# A nanobody against a Chitinophaga FHA domain

A surface that mixes aromatic rings, small polar groups and charges poses a problem of chemical sorting. A binder has to cover the rings with nonpolar atoms while leaving the neighbouring polar groups with partners or access to water. The site studied here, on an FHA domain-containing protein from Chitinophaga, presented such a mixture across its strands and loops.

Target sequence: MEKIATPIGIRLTNKVTNRYFELKFFNAAHFGREKMGKSIFNDNSISRNHCMIKLIKDDYWVVDVGSTYGTFVEVDGEDIACTSLVQLQNGGTLKLATIPFLVEYIY

Starting nanobody: EVQLVESGGGLVQAGGSLRLSCAASGSTLSLHLVGWYRQAPGKQRVVVASIIPTGVTSYSNSVKGRFTISRDNAKNTVYLQMNSLKPEDTAVYYCWLKRGALGDYWGQGTQVTVSS

Folding the sequences together gives this model.
Amino acid sequence: MEKIATPIGIRLTNKVTNRYFELKFFNAAHFGREKMGKSIFNDNSISRNHCMIKLIKDDYWVVDVGSTYGTFVEVDGEDIACTSLVQLQNGGTLKLATIPFLVEYIY
Amino acid sequence: EVQLVESGGGLVQAGGSLRLSCAASGSTLSLHLVGWYRQAPGKQRVVVASIIPTGVTSYSNSVKGRFTISRDNAKNTVYLQMNSLKPEDTAVYYCWLKRGALGDYWGQGTQVTVSS
Repeated sequence: MEKIATPIGIRLTNKVTNRYFELKFFNAAHFGREKMGKSIFNDNSISRNHCMIKLIKDDYWVVDVGSTYGTFVEVDGEDIACTSLVQLQNGGTLKLATIPFLVEYIY
Repeated sequence: EVQLVESGGGLVQAGGSLRLSCAASGSTLSLHLVGWYRQAPGKQRVVVASIIPTGVTSYSNSVKGRFTISRDNAKNTVYLQMNSLKPEDTAVYYCWLKRGALGDYWGQGTQVTVSS
């Protein structure tokens, strides 16, 4: 059986501003404006506690945790609301409210 | 109780236009994220367009440039103007209201069918 690397975190790059934020965690992390702080120069439309990102096997998954304006993942040009766990693709797009982020796995 | 009633669906030829309406009661639409989902046969429900209280809109890549979401606060109604329709736009379209911790609400849906 071929072994694949397990990621140690996720990098989120704001696709409009090119500023980024990295999360390194074992199982799960809550994410939102509280963790982004002022360093990403975010819009107030992102909730303080917006979504939860979970590592399941070798992939990251996201679910909205009661955000004001929603969490969405782009799949094949369509937007899927993260009302339950949705997989984040390495190189894919995550939208927090109206703001698109490039998703990159960290190894 | 929140109620969302969609209308404006129907059969249209490719290249044509339709305007969907969603009238709301039990909640003020301009205070929340409101939008449109669609579900095509055999596919999962996807978000098409949304608008937040500030008036900022978001669109899926599949409809950007062809569809426009708008809101009439006096009528407590949200619209989806659909232009340059394609057969792949055939779906049931649902009005969607997100009230954060108070939960999400969907209408019963309106069928849009685009023939070639």

Residues are numbered sequentially along each chain, without an antibody numbering scheme. All structures and binding effects were computed, and experiments would be needed to confirm them.

In the starting model, the binder's Leu33, Ile52 and Pro53 gathered around target Tyr69, while its Val56 and Ser58 lay against target Thr98. Binder Val47 and Trp96 covered target Phe72, and the framework met the target's Glu74 and Gly77 to Ala81. Each trial was compared with the reference, the best design up to that point, and its swaps were kept only if it became the new reference.

## CDR2 and the surface around Tyr69

Trial 1 combined P53M, V56I, T57V and G100A, and scored far below the reference. No reliable binding arrangement emerged. Binder Pro53 had rested on target Tyr69 and Val56 on target Thr98, whereas the other two positions only grazed the target. Replacing proline may have loosened CDR2, but the swaps could not be judged separately.

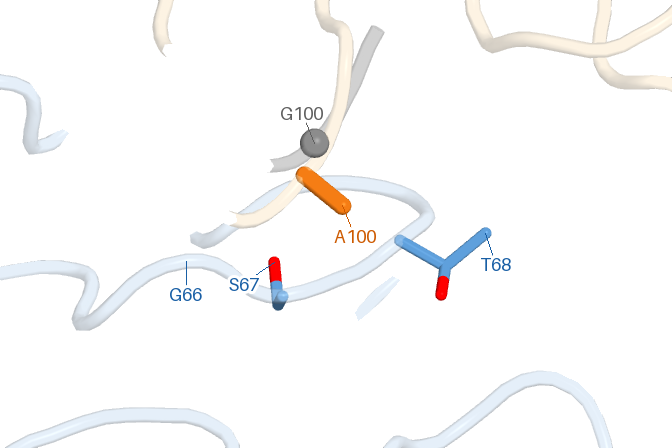
G100A is shown near target Gly66, Ser67 and Thr68, with the old side chain gray, the new one orange and target residues blue. The close-ups each come from a single predicted structure, whose polar contacts are dashed; a bond that most other predictions lack is treated as absent in the text.

In trial 2, I52R, P53D, V56E and S58R were predicted to be severely damaging. The model could not place the variant with confidence. All four swaps put charges where uncharged binder residues had covered target Tyr69 and Thr98, and stripping water from those charges would probably be costly.

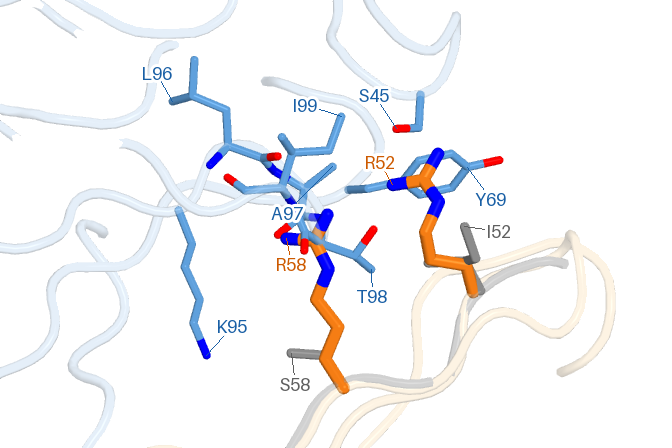
S58R and I52R are laid onto the earlier pose, near target Tyr69, Lys95 and Thr98.

Trial 3, with I52V, P53V, S58A and A101R, also fell far below the reference and left the docking uncertain. The binder residues facing target Tyr69 stayed nonpolar but changed shape, while position 58 lost its hydroxyl beside target Thr98. Nonpolar character alone may not have been enough, although the new arginine at the fringe could also have contributed.

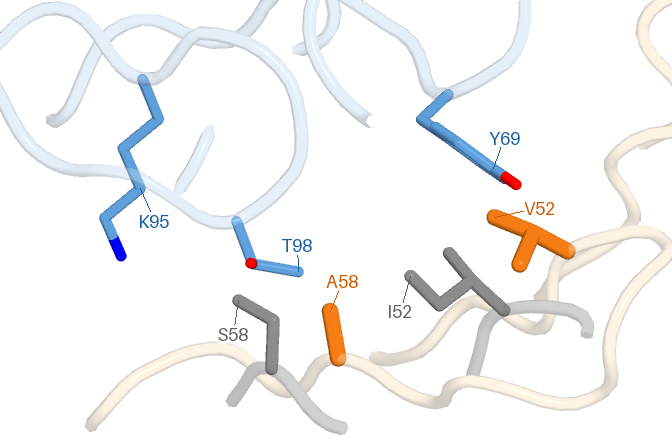
I52V and S58A appear with target Tyr69, Lys95 and Thr98.

The swaps of trial 4, S58R, Y59K, G100F and D104P, were predicted to be highly damaging. No dependable complex was obtained. Of the replaced binder residues, only Ser58 had made substantial contact, with target Thr98. Arg58 and Lys59 would bring positive charge close to target Lys95, a possible source of repulsion.

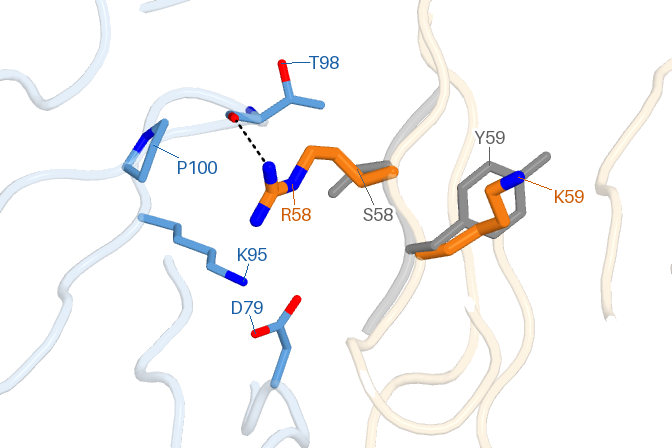
S58R and Y59K appear with target Asp79, Lys95 and Thr98.

## CDR3 and the Tyr69 loop

Trial 5 paired P53W with K98L and scored far below the reference. Binder Lys98 had formed a salt bridge with target Asp64 and lain along target Thr68, Tyr69 and Gly70. Leucine could not supply that charge, and tryptophan was much bulkier than the proline beside target Tyr69. Either might explain why the variant found no well-defined position.

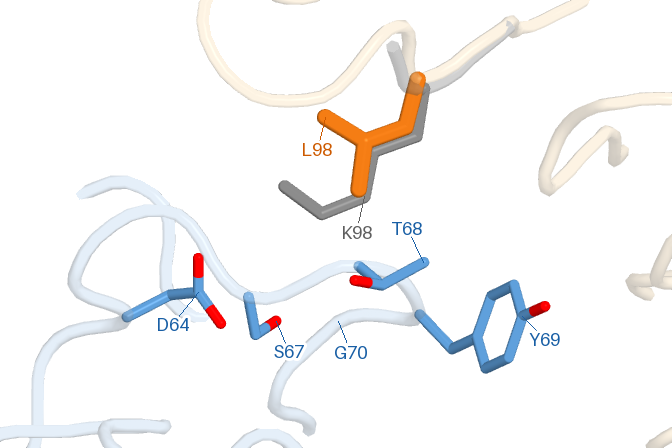
K98L is laid onto the earlier pose, near target Asp64, Thr68, Tyr69 and Gly70.

T57E and D104Y, in trial 6, were predicted to be tolerated, scoring about level with the reference. Binder Tyr104 packed against target Thr83, which the aspartate had only brushed, and Glu57 made no lasting contact. Binder Lys98 gained a hydrogen bond to the backbone of target Ser67 but lost its packing on target Thr68 and Tyr69. Gains and losses may have cancelled, and neither swap was kept.

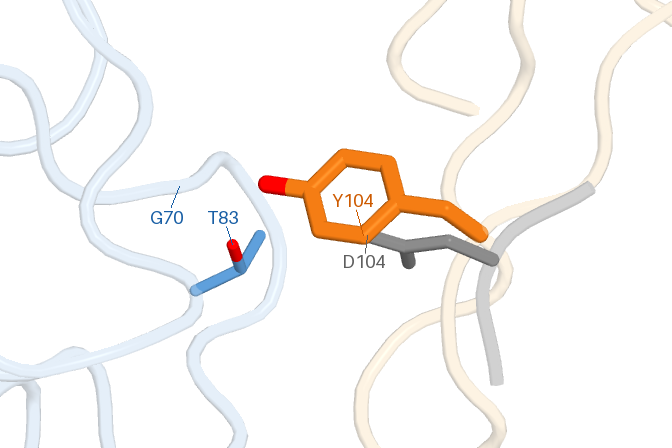
D104Y appears with target Gly70 and Thr83.

Trial 7 introduced I52L and D104P, which scored below the reference. Binder Leu52 still covered target Tyr69 and also reached target Thr98, while Pro104 gave up the faint contact with target Thr83. Binder Lys98 again bonded to the backbone of target Ser67. These contacts did not explain the decline.

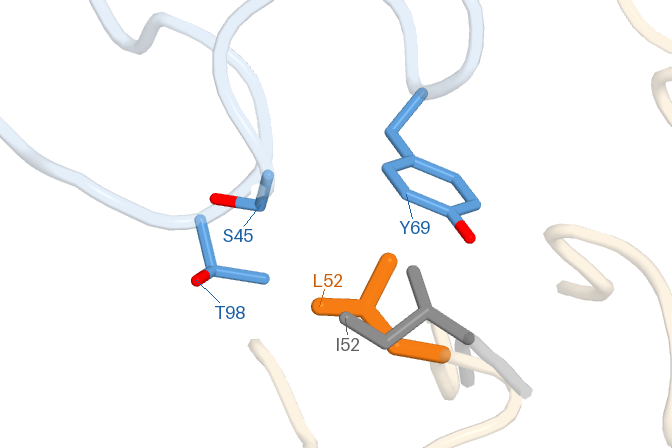
I52L appears with target Ser45, Tyr69 and Thr98.

## The polar rim and the aromatic patch

In trial 8, V56R and Y59Q were predicted to be advantageous, and the variant became the reference. Binder Val56 had simply leaned on target Thr98, whereas the longer, positive arginine reached target Asp43 and formed a salt bridge. Binder Gln59 hydrogen-bonded through its backbone to target Lys95, which the tyrosine had scarcely met. Both interactions plausibly helped, though their shares were unknown.

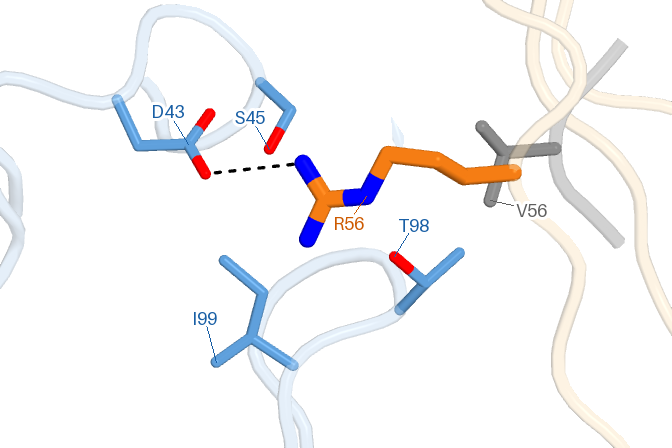
V56R appears with target Asp43, Ser45 and Thr98.

Trial 9 applied I52R and P53T and scored far below this reference. Binder Ile52 had been touching target Tyr69 and Thr98, with Pro53 also on the tyrosine, and the variant had no convincing docked structure. Unlike position 56, position 52 had shown no acidic partner, so an arginine there may have carried an unpaired charge into the interface.

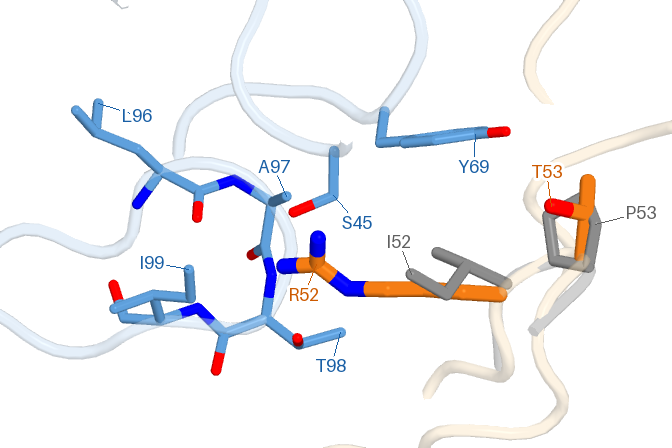
I52R and P53T are laid onto the earlier pose, near target Ser45, Tyr69 and Thr98.

The CDR1 swaps of trial 10, L31D and L33M, scored above the reference and were carried forward. Binder Leu33 had touched target Tyr69, and methionine kept that contact while extending to target Phe72. Its flexible, unbranched side chain probably suited the space between the rings. Binder position 31 had no steady contact before or after, although an indirect contribution remained possible.

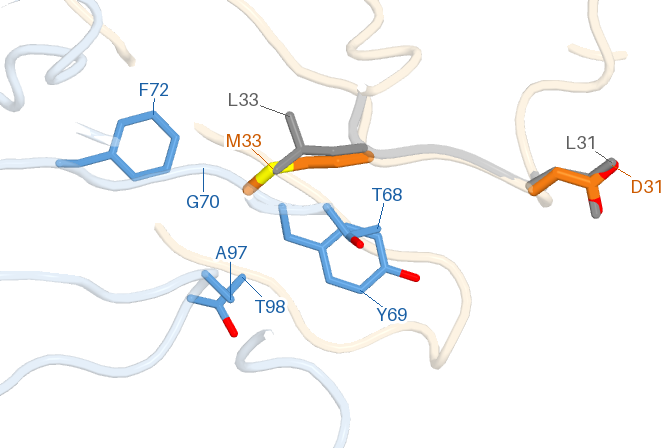
L33M and L31D appear with target Tyr69, Gly70 and Phe72.

For trial 11, M33L, I52K, R56H and S58R were predicted to be strongly damaging. In the reference, binder Arg56 paired with target Asp43, hydrogen-bonded to Ser45 and lay on Thr98, while binder Ser58 hydrogen-bonded to target Lys95. The swaps altered both residues and put a charge beside target Tyr69, and no trustworthy complex resulted. Binder Leu33 had supported docking earlier, so its return was unlikely to be the sole cause.

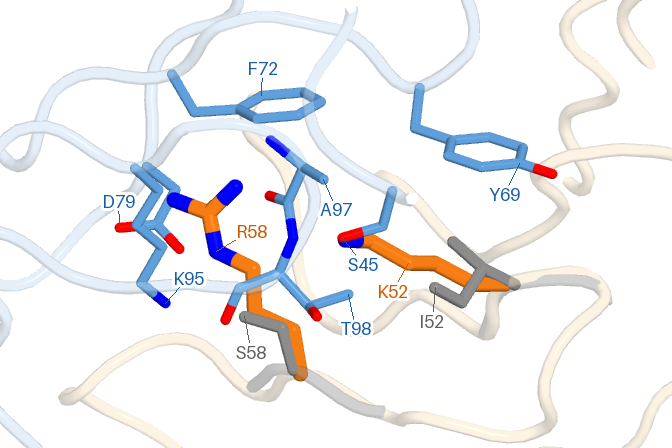
S58R and I52K are laid onto the earlier pose, near target Tyr69, Lys95 and Thr98.

Trial 12, M33P with I52S, scored far below the reference, and its placement was unresolved. Binder Met33 had spanned target Tyr69 and Phe72, with Ile52 also against the tyrosine. Both replacements were smaller and probably left the rings poorly covered, and proline may also have strained the backbone.

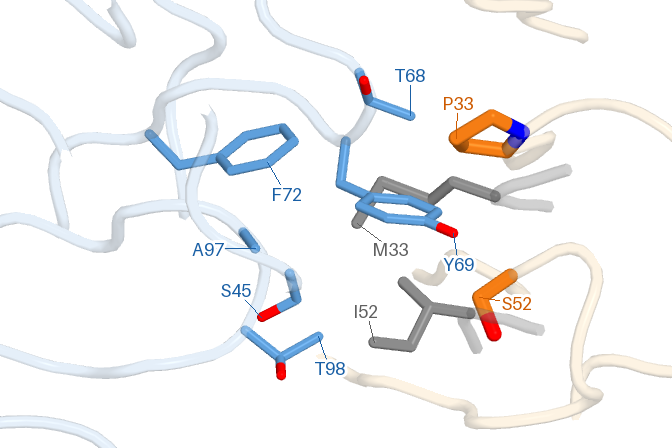
M33P and I52S appear with target Tyr69, Phe72 and Thr98.

## The side chains facing Lys95 and Asp43

S58V and Q59D, in trial 13, were predicted to be very damaging. Binder Val58 packed against target Lys95 and Thr98 but lacked the serine's hydrogen bond to the lysine. Binder Asp59 lost the backbone bond to that lysine and only skimmed it and target Asp79. Binder Asn61 also lost its packing on target Glu74. Nonpolar contact apparently could not replace the hydrogen bonds.

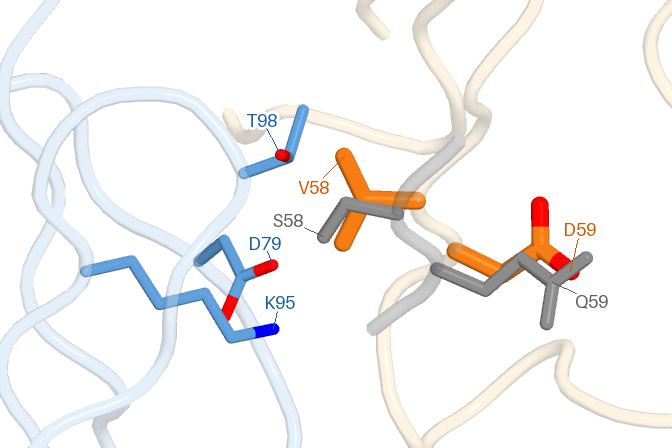
S58V and Q59D appear with target Asp79, Lys95 and Thr98.

Trial 14 made P53F and R56G and landed far below the reference. Binder Phe53 hardly reached target Tyr69, despite being larger than proline. Gly56 lost the arginine's links to target Asp43 and Ser45 and kept only a trace of contact with target Thr98. A new contact between binder Met33 and target Ala97 evidently did not compensate.

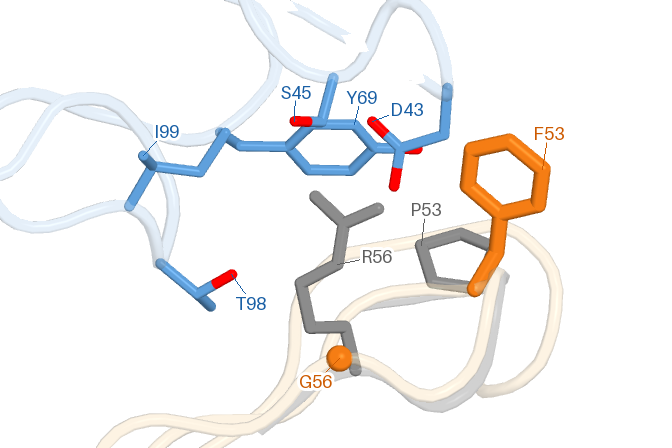
R56G and P53F appear with target Asp43, Ser45, Tyr69 and Thr98.

With P53L and R56K, trial 15 likewise scored far below the reference. Binder Leu53 still packed on target Tyr69 and Lys56 on target Thr98, but the bonds to target Asp43 and Ser45 disappeared. Positive charge alone had not preserved them, which suggested a need for arginine's reach and forked hydrogen-bonding tip. The loss of proline could also have mattered.

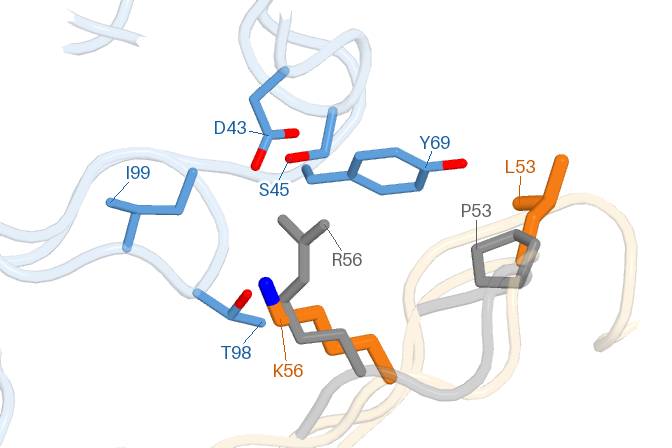
R56K and P53L appear with target Asp43, Ser45, Tyr69 and Thr98.

## Across CDR2 and CDR3

Trial 16 brought together I52E, P53R, R56Y and W96Y, which were predicted to be severely damaging. The swaps placed charges beside target Tyr69, removed the positive partner of target Asp43 and shrank the binder ring that had covered target Phe72. With no credible complex to inspect, the loss could not be traced to any one of them.

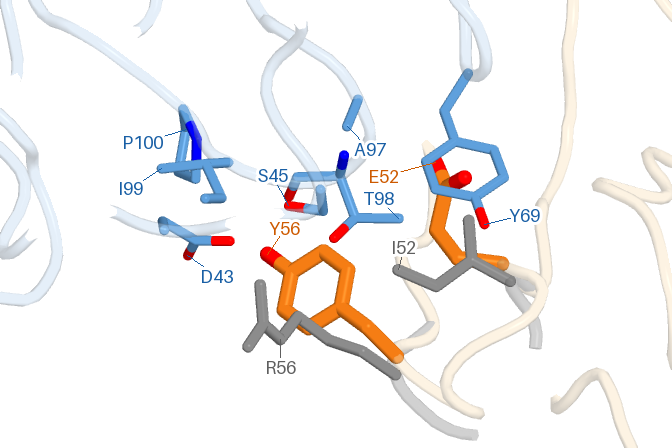
I52E and R56Y are laid onto the earlier pose, near target Asp43, Tyr69 and Thr98.

Trial 17 combined T54D, R99I, G100A and A101S, and scored above the reference, which it replaced. None of these binder positions had held a steady contact, and only Ala100 gained one, against target Thr68. Its methyl group may have added packing and restrained CDR3, though the other swaps could have acted indirectly. G100A had also been present in trial 1, a reminder that a group's outcome need not apply to each member.

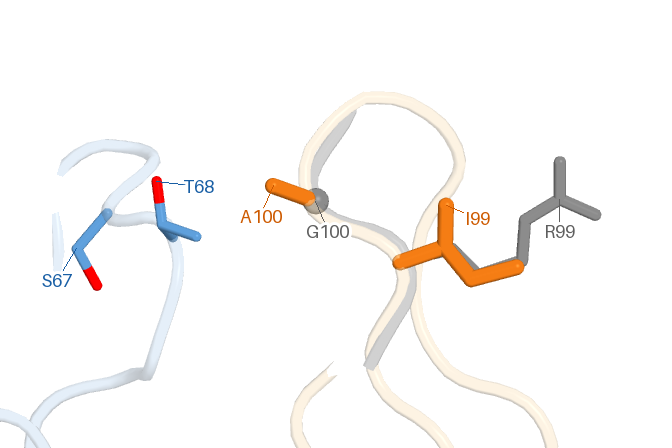
G100A and R99I appear with target Ser67 and Thr68.

## The assembled interface

The design from trial 17 was the best overall and scored far above the start, with a confidently modelled interface. It carried L31D, L33M, T54D, V56R, Y59Q, R99I, G100A and A101S.

Final nanobody: EVQLVESGGGLVQAGGSLRLSCAASGSTLSDHMVGWYRQAPGKQRVVVASIIPDGRTSQSNSVKGRFTISRDNAKNTVYLQMNSLKPEDTAVYYCWLKIASLGDYWGQGTQVTVSS

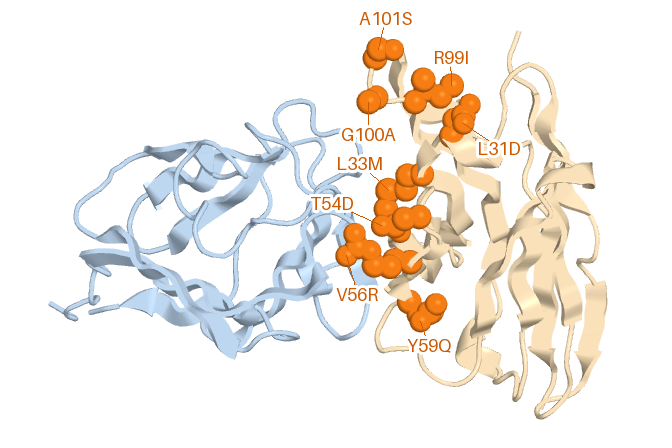
The final complex shows the target in pale blue, the binder in pale orange and the side chains that differ from the start as orange spheres.

The predictions favored nonpolar cover for the target's rings: binder Met33, Ile52 and Pro53 around Tyr69, and binder Met33, Val47 and Trp96 on Phe72. Binder Lys98 and the small Ala100 extended that cover over target Thr68. At the polar rim, they favored arginine at binder position 56 for target Asp43, and a small hydroxyl at 58 with the backbone of Gln59 for target Lys95.

The framework supplied the rest, although no trial tested it. Binder Arg38 and Ser62 engaged target Glu78, binder Asn61 bonded to target Glu74, and binder Gln44 and Val46 packed on target Ile80. Backbone hydrogen bonds joined binder Val47 to target Asp79, and binder Asn61 and Ser62 to target Gly77.

The predictions disfavored charges at binder positions 52 and 53, the loss of Arg56, and more generally any replacement of Ile52, Pro53 or Ser58. Every variant that altered one of those three scored lower, though always with other swaps present. The favored binder kept that close-fitting core and added side chains able to reach partners around it.